# An antibody Fv against a Bacillales CDI immunity protein

This site posed the problem of pairing with exposed carboxylates, which are costly to take out of water, while also covering aromatic rings and a glycine-rich stretch that offers mostly backbone. The target was a CDI immunity protein domain-containing protein from Bacillales, possibly a single domain of it.

Target sequence: MDNEIYYVKDTQEKVKNMEAYYNTLGYGYFLEALNEFKNGKGFGIGYTSCYFATECTPNDEEYFGDTGVNFTTTPPVTGTEVHSIVDYKVFFEYLLKIAQEYLSIFPEDKLIVEGDLAQIKKRLGIEIRK

Starting Fv: VH: EVQLQQSGAELVKPGSSVKISCKTSGDTSTSNYMNWVKQSHGKSLEWIGNINTDYGLARYNQKFKGKATLTVDKSSSTAYIQLNSLTSEDSAVYYCARQYNLRRYHRFQIIAYWGQGTTLTVSS VL: DIVMTQSPASLSASVGDTVTITCRASEFISRGVTWYQQKQGGSPQLLVYAASKLADAVPSRFSGSGSGTQFSLKINRLQPEDFGTYYCQHSLIPPLAFGGGTKLEIK

Predicted starting complex, target first:
């Protein structure tokens, strides 16, 4: 029981857990997380993290499949370790929302944030409609 | 493999400042943070702070705010610690150390690659 | 701030012995413990991360365990090269902090 992982199935609960992740990052870690994401790497601090499926192999303890992004939260924030796996589109759409909130407060970082977002979008293969 | 080369030993007077360098060579794809650690003779290791080597954002142990300033020169792959208003209590070995950015364990701040250390002696 | 309390401060042992060093965190840190070895005249070297994962090239006679607030480093069948000072560190969230160290000396 102590090391059991709970995999969230409900979409609204996954979104709540992504929100908790970015709230823990606050404004102080957002640029650093964004930089890691553009390099195909996850980021975490304290009791919460996210990582890409491409960072693991089937033999890794943290393996969760071949695609997606896994948002994790651990005790004591939750009763057990909780994993919320989302696809790249859901990941990126939520990231855009958080970036808008960040830029509303730190507009001087616009070029860095927009540049990183463009590279993340390209790396994840997310198409923009004309 | 990552390698860290620190500048040489310093002997300085009280009240002065010193700047210690740490040059990184090798593959840094697994590391975006340089940490600085103080080790006084006969005492444990103290974390001074870290700096993000891409953005230059520094975080400090509260004990060292005002004492230490962390900077990076990305073009030369060199990180710096400046220590101000030196006293004999600042005499120690100072290490630079890079985090091992292991993505699947990334919420842990794993310090994996250490420089050779720089001995600072502050004497009157 | 999270404080790491390490024990014992020193330990005398013979080649071939098995020793255990312990570390306690003042707050729950999950598996956020890193262990280092520092030989005389050298820099700290990573031994164990994430409480139980061995760093590259570390012999399997080293093992880490624990979760939450209580952690241990165990060294089986001590070799001459294992003598030195060992440190735990919480690696969860800045500010990071080290334990006080354990000097492992030959008996």
């Amino acid at each position: 029981m102590d090391n059991e992982i709970y995999y969230v199935k409900d979409t609204q609960e996954k979104v709540k857990n992504m929100e908790a992740y970015y709230n823990t990052l606050g404004y102080g870690y957002f640029l650093e997380a964004l930089n890691e994401f553009k390099n195909g790497k996850g980021f975490g601090i304290g009791y919460t993290s996210c990582y890409f499926a491409t960072e693991c192999t089937p033999n890794d303890e943290e393996y969760f499949g071949d695609t997606g992004v896994n948002f994790t939260t651990t005790p004591p924030v939750t009763g057990t370790e909780v994993h919320s796996i989302v696809d790249y589109k859901v990941f990126f759409e939520y990231l855009l929302k958080i970036a808008q909130e960040y830029l509303s407060i730190f507009p001087e970082d616009k070029l860095i944030v927009e540049g990183d977002l463009a590279q993340i979008k390209k790396r994840l293969g997310i198409e923009i409609r004309k | 493999e990552v390698q860290l080369q620190q500048s040489g030993a310093e002997l300085v007077k009280p009240g002065s400042s010193v700047k210690i360098s740490c040059k990184t060579s090798g593959d840094t794809s697994t590391s975006n943070y340089m940490n600085w650690v103080k080790q006084s003779h006969g005492k444990s290791l103290e974390w001074i702070g870290n700096i993000n080597t891409d953005y230059g954002l520094a975080r400090y142990n509260q004990k060292f705010k005002g004492k230490a300033t962390l900077t990076v020169d990305k073009s030369s792959s060199t990180a710096y610690i400046q220590l101000n208003s030196l006293t004999s209590e600042d005499s120690a070995v100072y290490y630079c150390a890079r985090q091992y950015n292991l993505r699947r364990y990334h919420r842990f701040q794993i310090i994996a690659y250490w420089g050779q250390g720089t001995t600072l002696t502050v004497s009157s | 701030d999270i404080v790491m309390t390490q024990s014992p401060a020193s330990l005398s042992a013979s080649v071939g012995d098995t020793v255990t060093i312990t570390c306690r965190a003042s707050e729950f840190i999950s598996r956020g413990v890193t262990w280092y070895q520092q030989k005389q005249g050298g820099s700290p070297q990573l031994l164990v991360y994430a409480a139980s994962k061995l760093a590259d090239a570390v012999p399997s006679r080293f093992s880490g365990s624990g979760s939450g607030t209580q952690f241990s480093l165990k060294i089986n069948r001590l070799q001459p090269e294992d003598f030195g000072t060992y440190y735990c560190q919480h690696s969860l969230i800045p500010p990071l902090a080290f334990g006080g160290g354990t000097k492992l000396e030959i008996k």

All structures and outcomes were computed by modelling the interface, and none was measured. Numbering runs sequentially along each chain, not by an antibody scheme. Binder residues are marked VH or VL, and unmarked residues belong to the target. Each round was compared with the baseline, the best design up to that point.

## CDR-H1 and CDR-H2 at the target helix

Applied to the starting design in round 1, VH N32→S was predicted to be binding-neutral. The asparagine had hydrogen-bonded to E36, whereas the shorter serine held no lasting contact. That bond appeared dispensable, and the baseline stayed as it was.

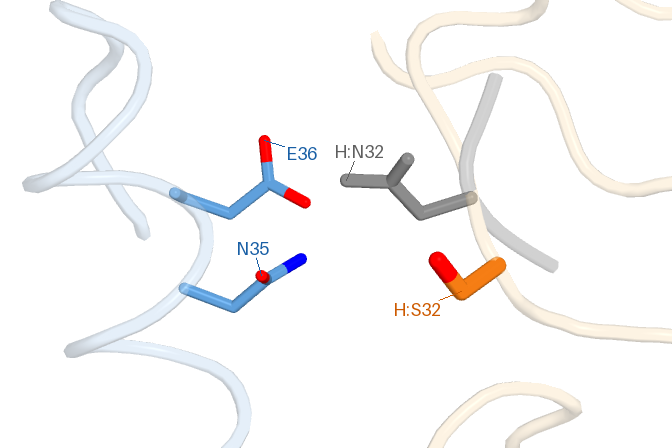
VH N32→S near target N35 and E36, with the old side chain gray, the new one orange and target residues blue. Throughout, dashed lines are the polar contacts of just the one model drawn; the description keeps to bonds found in a majority of the models.

In round 2, the predicted binding verdict on VH R59→I was much worse. The arginine had formed a salt bridge with E32, lain against Y29 and hydrogen-bonded to the G28 backbone. With isoleucine, the complex could not be modelled reliably. A short hydrocarbon can supply neither charge nor hydrogen bonds, which probably mattered here, and the arginine stayed.

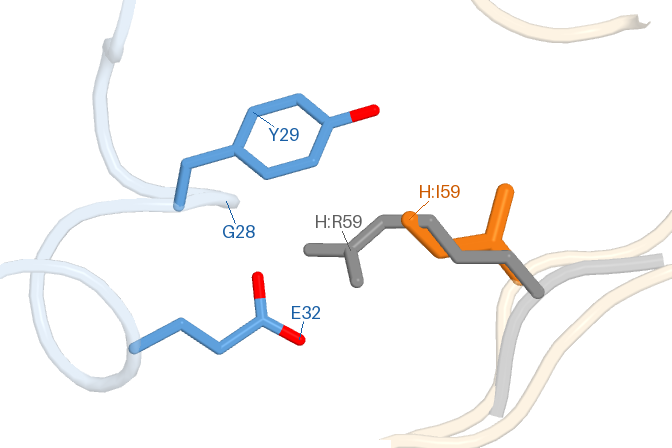
VH R59→I with target G28, Y29 and E32.

## CDR-H3 among the carboxylates and glycines

The round 3 variant, VH N101→R with VH R103→P, was predicted to bind better. At VH 101, a hydrogen bond to E36 became a salt bridge with closer packing. At VH 103, arginine had rested against E55, which proline only grazed. The new charge pair and a stiffer loop were both plausible causes, but the round could not separate them. Both substitutions entered the baseline.

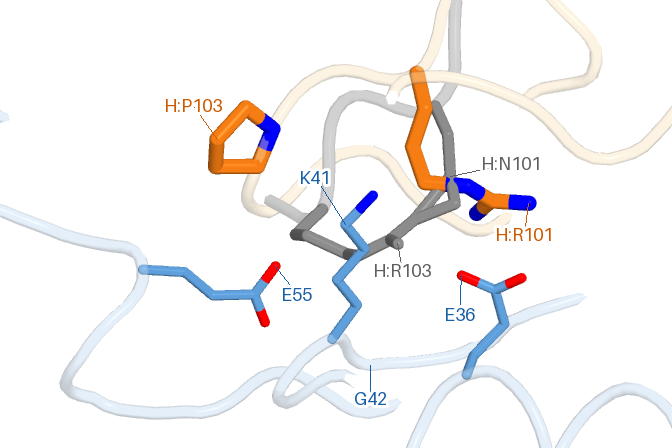
VH N101→R and VH R103→P with target E36, K41, G42 and E55.

Applied to that baseline in round 4, VH H106→Y favored binding in the model and was kept. Like histidine, tyrosine lay against G42, F43, Y51 and E55 and hydrogen-bonded to E55, although it gave up a bond to the G42 backbone. Nearby, VH P103 settled against Y51, and VH R104 traded contacts with C56 and D60 for a salt bridge to E81. The larger ring may have filled this aromatic patch more fully.

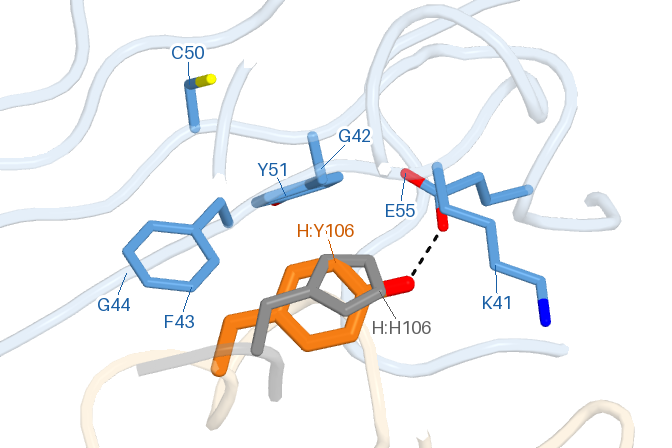
VH H106→Y with target G42, F43, Y51 and E55.

For VH F108→R in round 5, the computed verdict was a large loss of binding. The phenylalanine had made no persistent target contact, yet the variant gave no dependable binding geometry and was dropped. Direct contacts did not explain this, though the ring may have supported the loop from within the antibody.

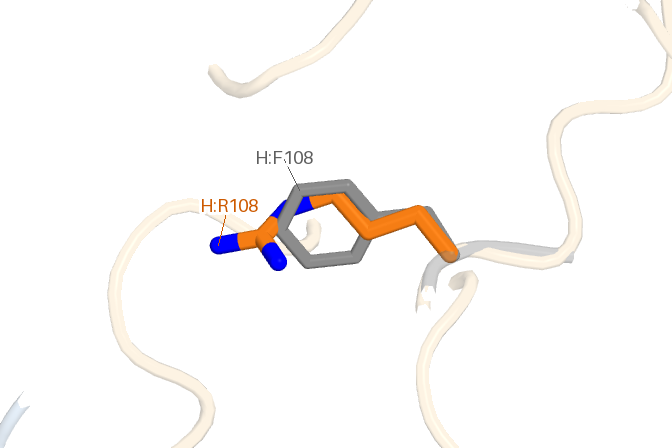
VH F108→R, with no target residue close enough to be drawn.

The round 6 variant, VH R104→S with VH R107→Y, was expected to bind far worse. VH R104 had formed salt bridges with E61 and E81. VH R107 had stretched along G44 to Y47, reached T74 and hydrogen-bonded to the G46 backbone. Without these arginines, the model could not place the antibody with confidence. Neither substitution could be blamed alone, and neither was kept.

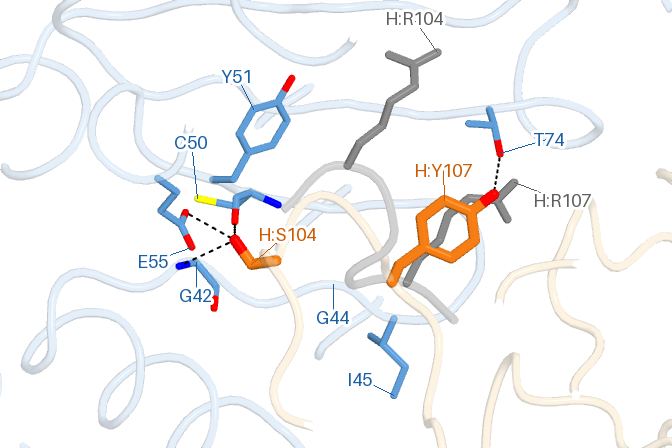
VH R104→S and VH R107→Y with target G44, I45, Y51, E55 and T74.

In round 7, VH R101→H disfavored predicted binding. Arginine had paired with E36 and hydrogen-bonded to the G42 backbone, despite the like charge of K41 nearby. Histidine, shorter and mostly neutral, scarcely reached E36. The position seemed to reward length and positive charge, so arginine remained.

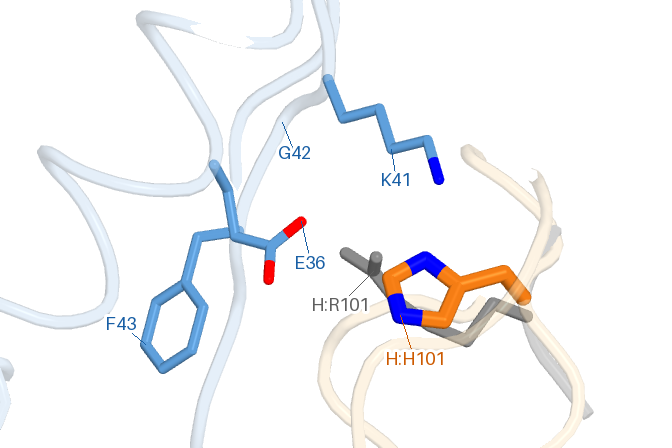
VH R101→H with target E36, K41 and G42.

## The light-chain loops and the CDR-H2 edge

The predicted verdict on VL I29→V in round 8 was improved binding, and valine joined the baseline. Both side chains only brushed Y47, so local contacts did not explain the gain. The differences lay in the other chain, where VH N52 gained a hydrogen bond to N35 and VH Y55 leaned on D116, while the VH N32 bond to E36 and the VH R104 bridge to E81 disappeared. A small change in how the Fv sat was one possible reading.

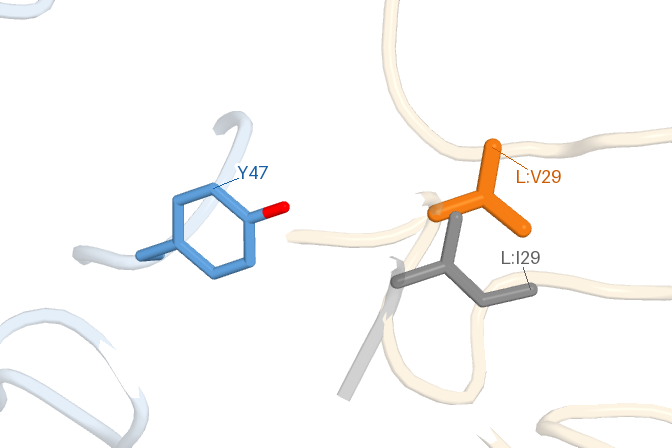
VL I29→V beside target Y47.

The VH D54→E variant of round 9 was modelled as binding worse and was set aside. Aspartate had hydrogen-bonded to N35, whereas glutamate merely rested against it. VH N32 and VH N52 lost their bonds to N35 as well. The charge was unchanged, so the extra methylene probably fitted poorly against this helix.

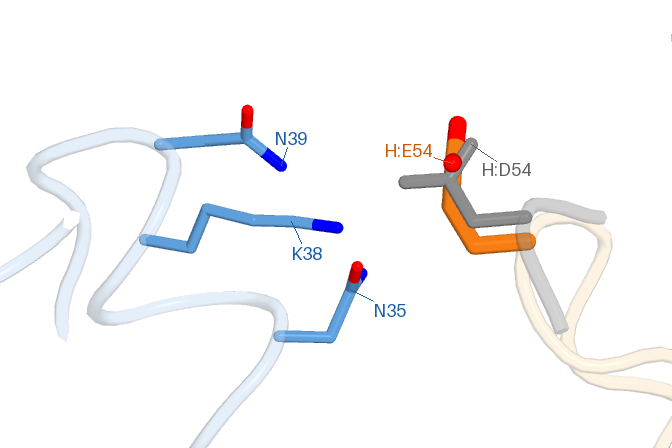
VH D54→E with target N35, K38 and N39.

Applied in round 10, VL P94→A strongly disfavored binding in the prediction and was discarded. Proline had only skimmed Y29 and I45, alanine held no stable contact, and hydrogen bonds from VH N32 and VH N52 to N35 vanished. Such light contact hardly accounted for so large an effect. More likely, the proline ring had held CDR-L3 in shape.

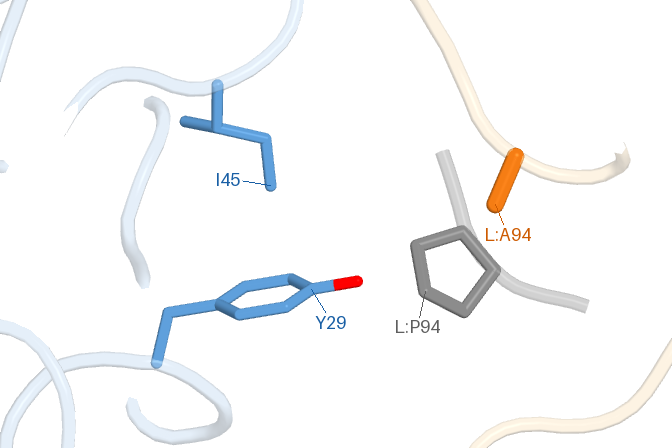
VL P94→A with target Y29 and I45.

For VH Y55→F in round 11, the computed binding verdict was steady. Tyrosine had covered L31, N35, I112 and D116 and hydrogen-bonded to D116. Phenylalanine lost that bond and lay against L31, E32 and N35. The ring therefore seemed to matter more than its hydroxyl, and the baseline retained tyrosine.

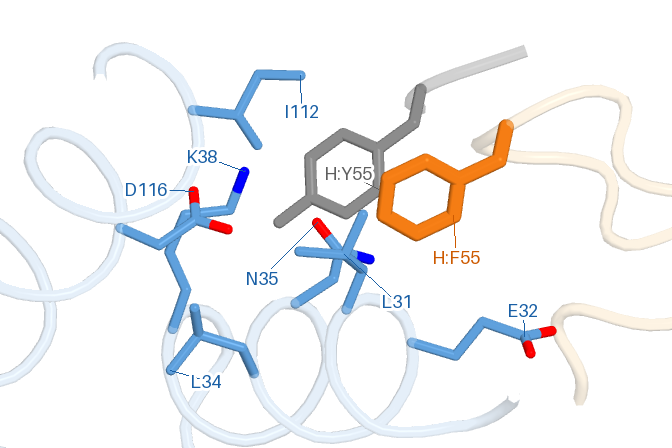
VH Y55→F with target L31, E32, N35, I112 and D116.

## The target segment from G42 to Y47

The round 12 variant, VH R107→S, was predicted to bind worse. Serine still touched G44 and I45 and picked up T48, but it lost the contacts with G46 and Y47, including the hydrogen bond to the G46 backbone. Glycine leaves the main chain accessible, and a long, flexible hydrogen-bond donor seemed well suited to following it. Arginine was retained.

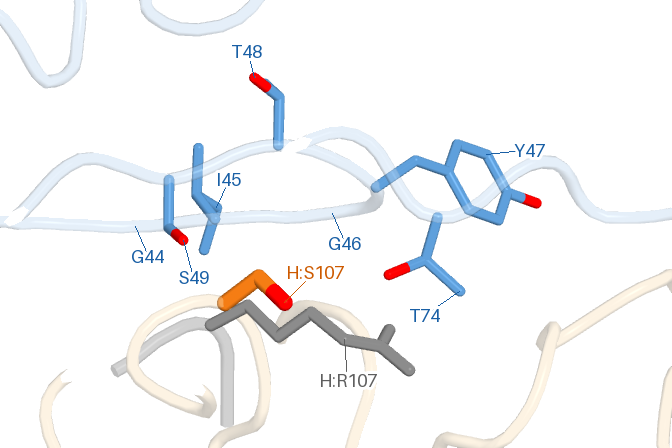
VH R107→S with target G44, I45, G46, Y47 and T48.

Applied together in round 13, VH Y106→D and VL F28→I were calculated to disfavor binding. Aspartate kept contact with F43 and bonded to the G44 backbone, but abandoned G42, Y51 and E55. Isoleucine kept P76 and made a backbone hydrogen bond to Y47, but no longer lay against that residue. Either lost ring could have been responsible, as could a new negative charge near E55. Neither substitution was carried forward.

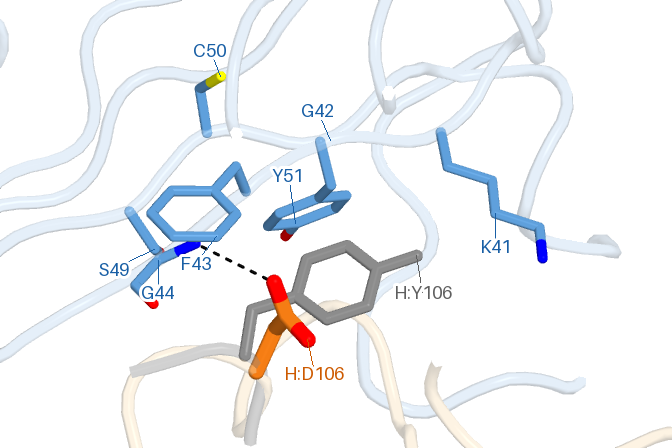
VH Y106→D with target G42, F43, G44 and Y51.

## CDR-H2 around target N35

In round 14, the predicted verdict on VH N52→Y was improved binding. Asparagine had offered only a hydrogen bond to N35. Tyrosine spread across E32, N35 and E36 and hydrogen-bonded to both N35 and E36, while VH L57 came against E32. A ring with a polar tip plausibly suited this helix by covering its side chains while still giving them a partner. The variant became the baseline.

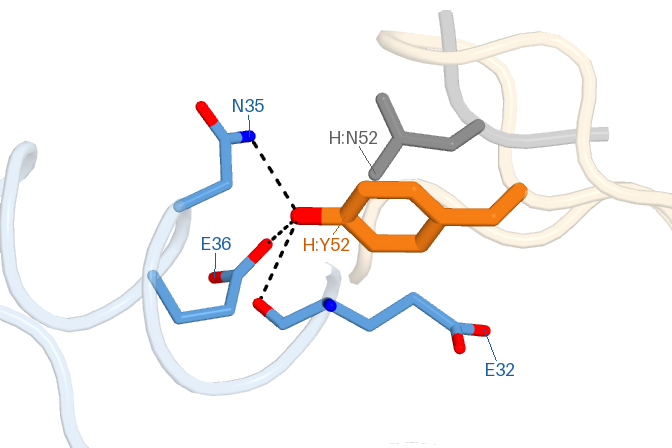
VH N52→Y with target E32, N35 and E36.

The VH D54→A variant of round 15 was expected to bind about the same, and aspartate stayed. Alanine lost the hydrogen bond to N35 and hardly touched that residue. With VH Y52 now engaging N35, the bond may have been redundant. Together with round 9, this suggested that extra length was more troublesome here than a missing bond, although the baselines differed.

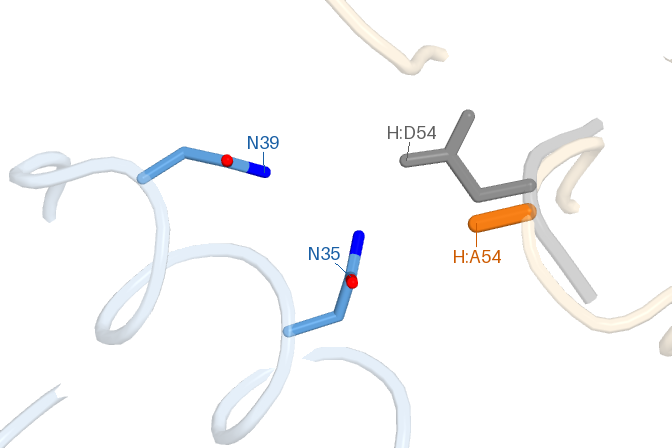
VH D54→A with target N35 and N39.

## CDR-H3 and CDR-L3 near target G46

Applied in round 16, VH F108→R with VL I93→L disfavored predicted binding, and the pair was dropped. Leucine lay against I45 and G46 as isoleucine had, and neither residue at VH 108 held a target contact. Elsewhere, VH R107 lost its main-chain bond to G46, VH R104 its packing against E61, and VL S30 its contact with Y47. Round 5 made VH F108→R the likelier cause, but the loss was milder here and the leucine was never tested alone.

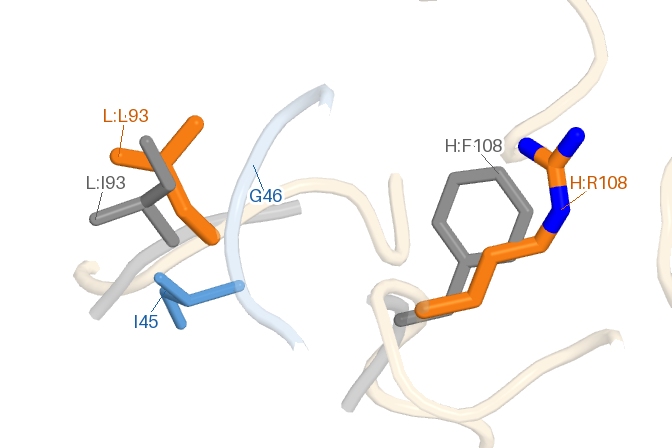
VH F108→R and VL I93→L with target I45 and G46.

## The resulting interface

The best design came from round 14 and carried VH N52→Y, VH N101→R, VH R103→P, VH H106→Y and VL I29→V. It was predicted to bind far better than the starting Fv, with a confidently modelled interface.

Final Fv: VH: EVQLQQSGAELVKPGSSVKISCKTSGDTSTSNYMNWVKQSHGKSLEWIGNIYTDYGLARYNQKFKGKATLTVDKSSSTAYIQLNSLTSEDSAVYYCARQYRLPRYYRFQIIAYWGQGTTLTVSS VL: DIVMTQSPASLSASVGDTVTITCRASEFVSRGVTWYQQKQGGSPQLLVYAASKLADAVPSRFSGSGSGTQFSLKINRLQPEDFGTYYCQHSLIPPLAFGGGTKLEIK

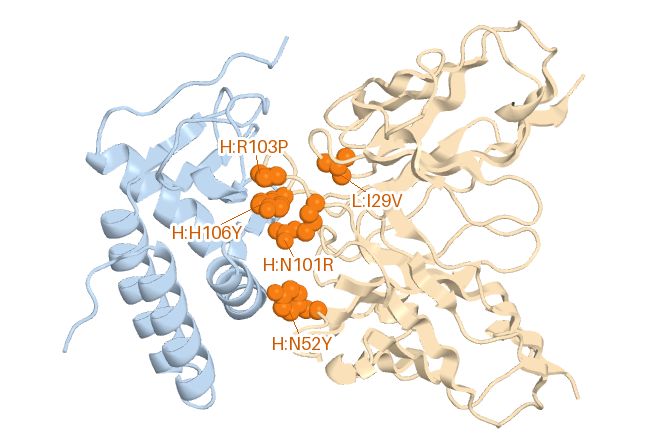
The final complex, with the target pale blue, the binder pale orange and side chains that differ from the start as orange spheres.

The predictions favored long, positively charged side chains opposite the helical glutamates, with VH R59 at E32 and VH R101 at E36. They also favored VH R107 along the G44 to Y47 backbone. VH R104 paired with E61, although its contribution was never isolated. Tyrosine was preferred at VH 52, across E32, N35 and E36, and at VH 106, against F43, Y51 and E55. Either tyrosine or phenylalanine served at VH 55, while VL F28, VL L92 and VL I93 covered the surface around I45 to Y47.

The models tolerated losing the side-chain hydrogen bonds at VH 32, VH 54 and VH 55, and preferred valine to isoleucine at VL 29. They argued against shortening or neutralizing the arginines at VH 59, VH 101 and VH 107, and against lengthening VH D54. They also argued against replacing VH F108 or VL P94, which made little or no target contact but probably supported the loops that did.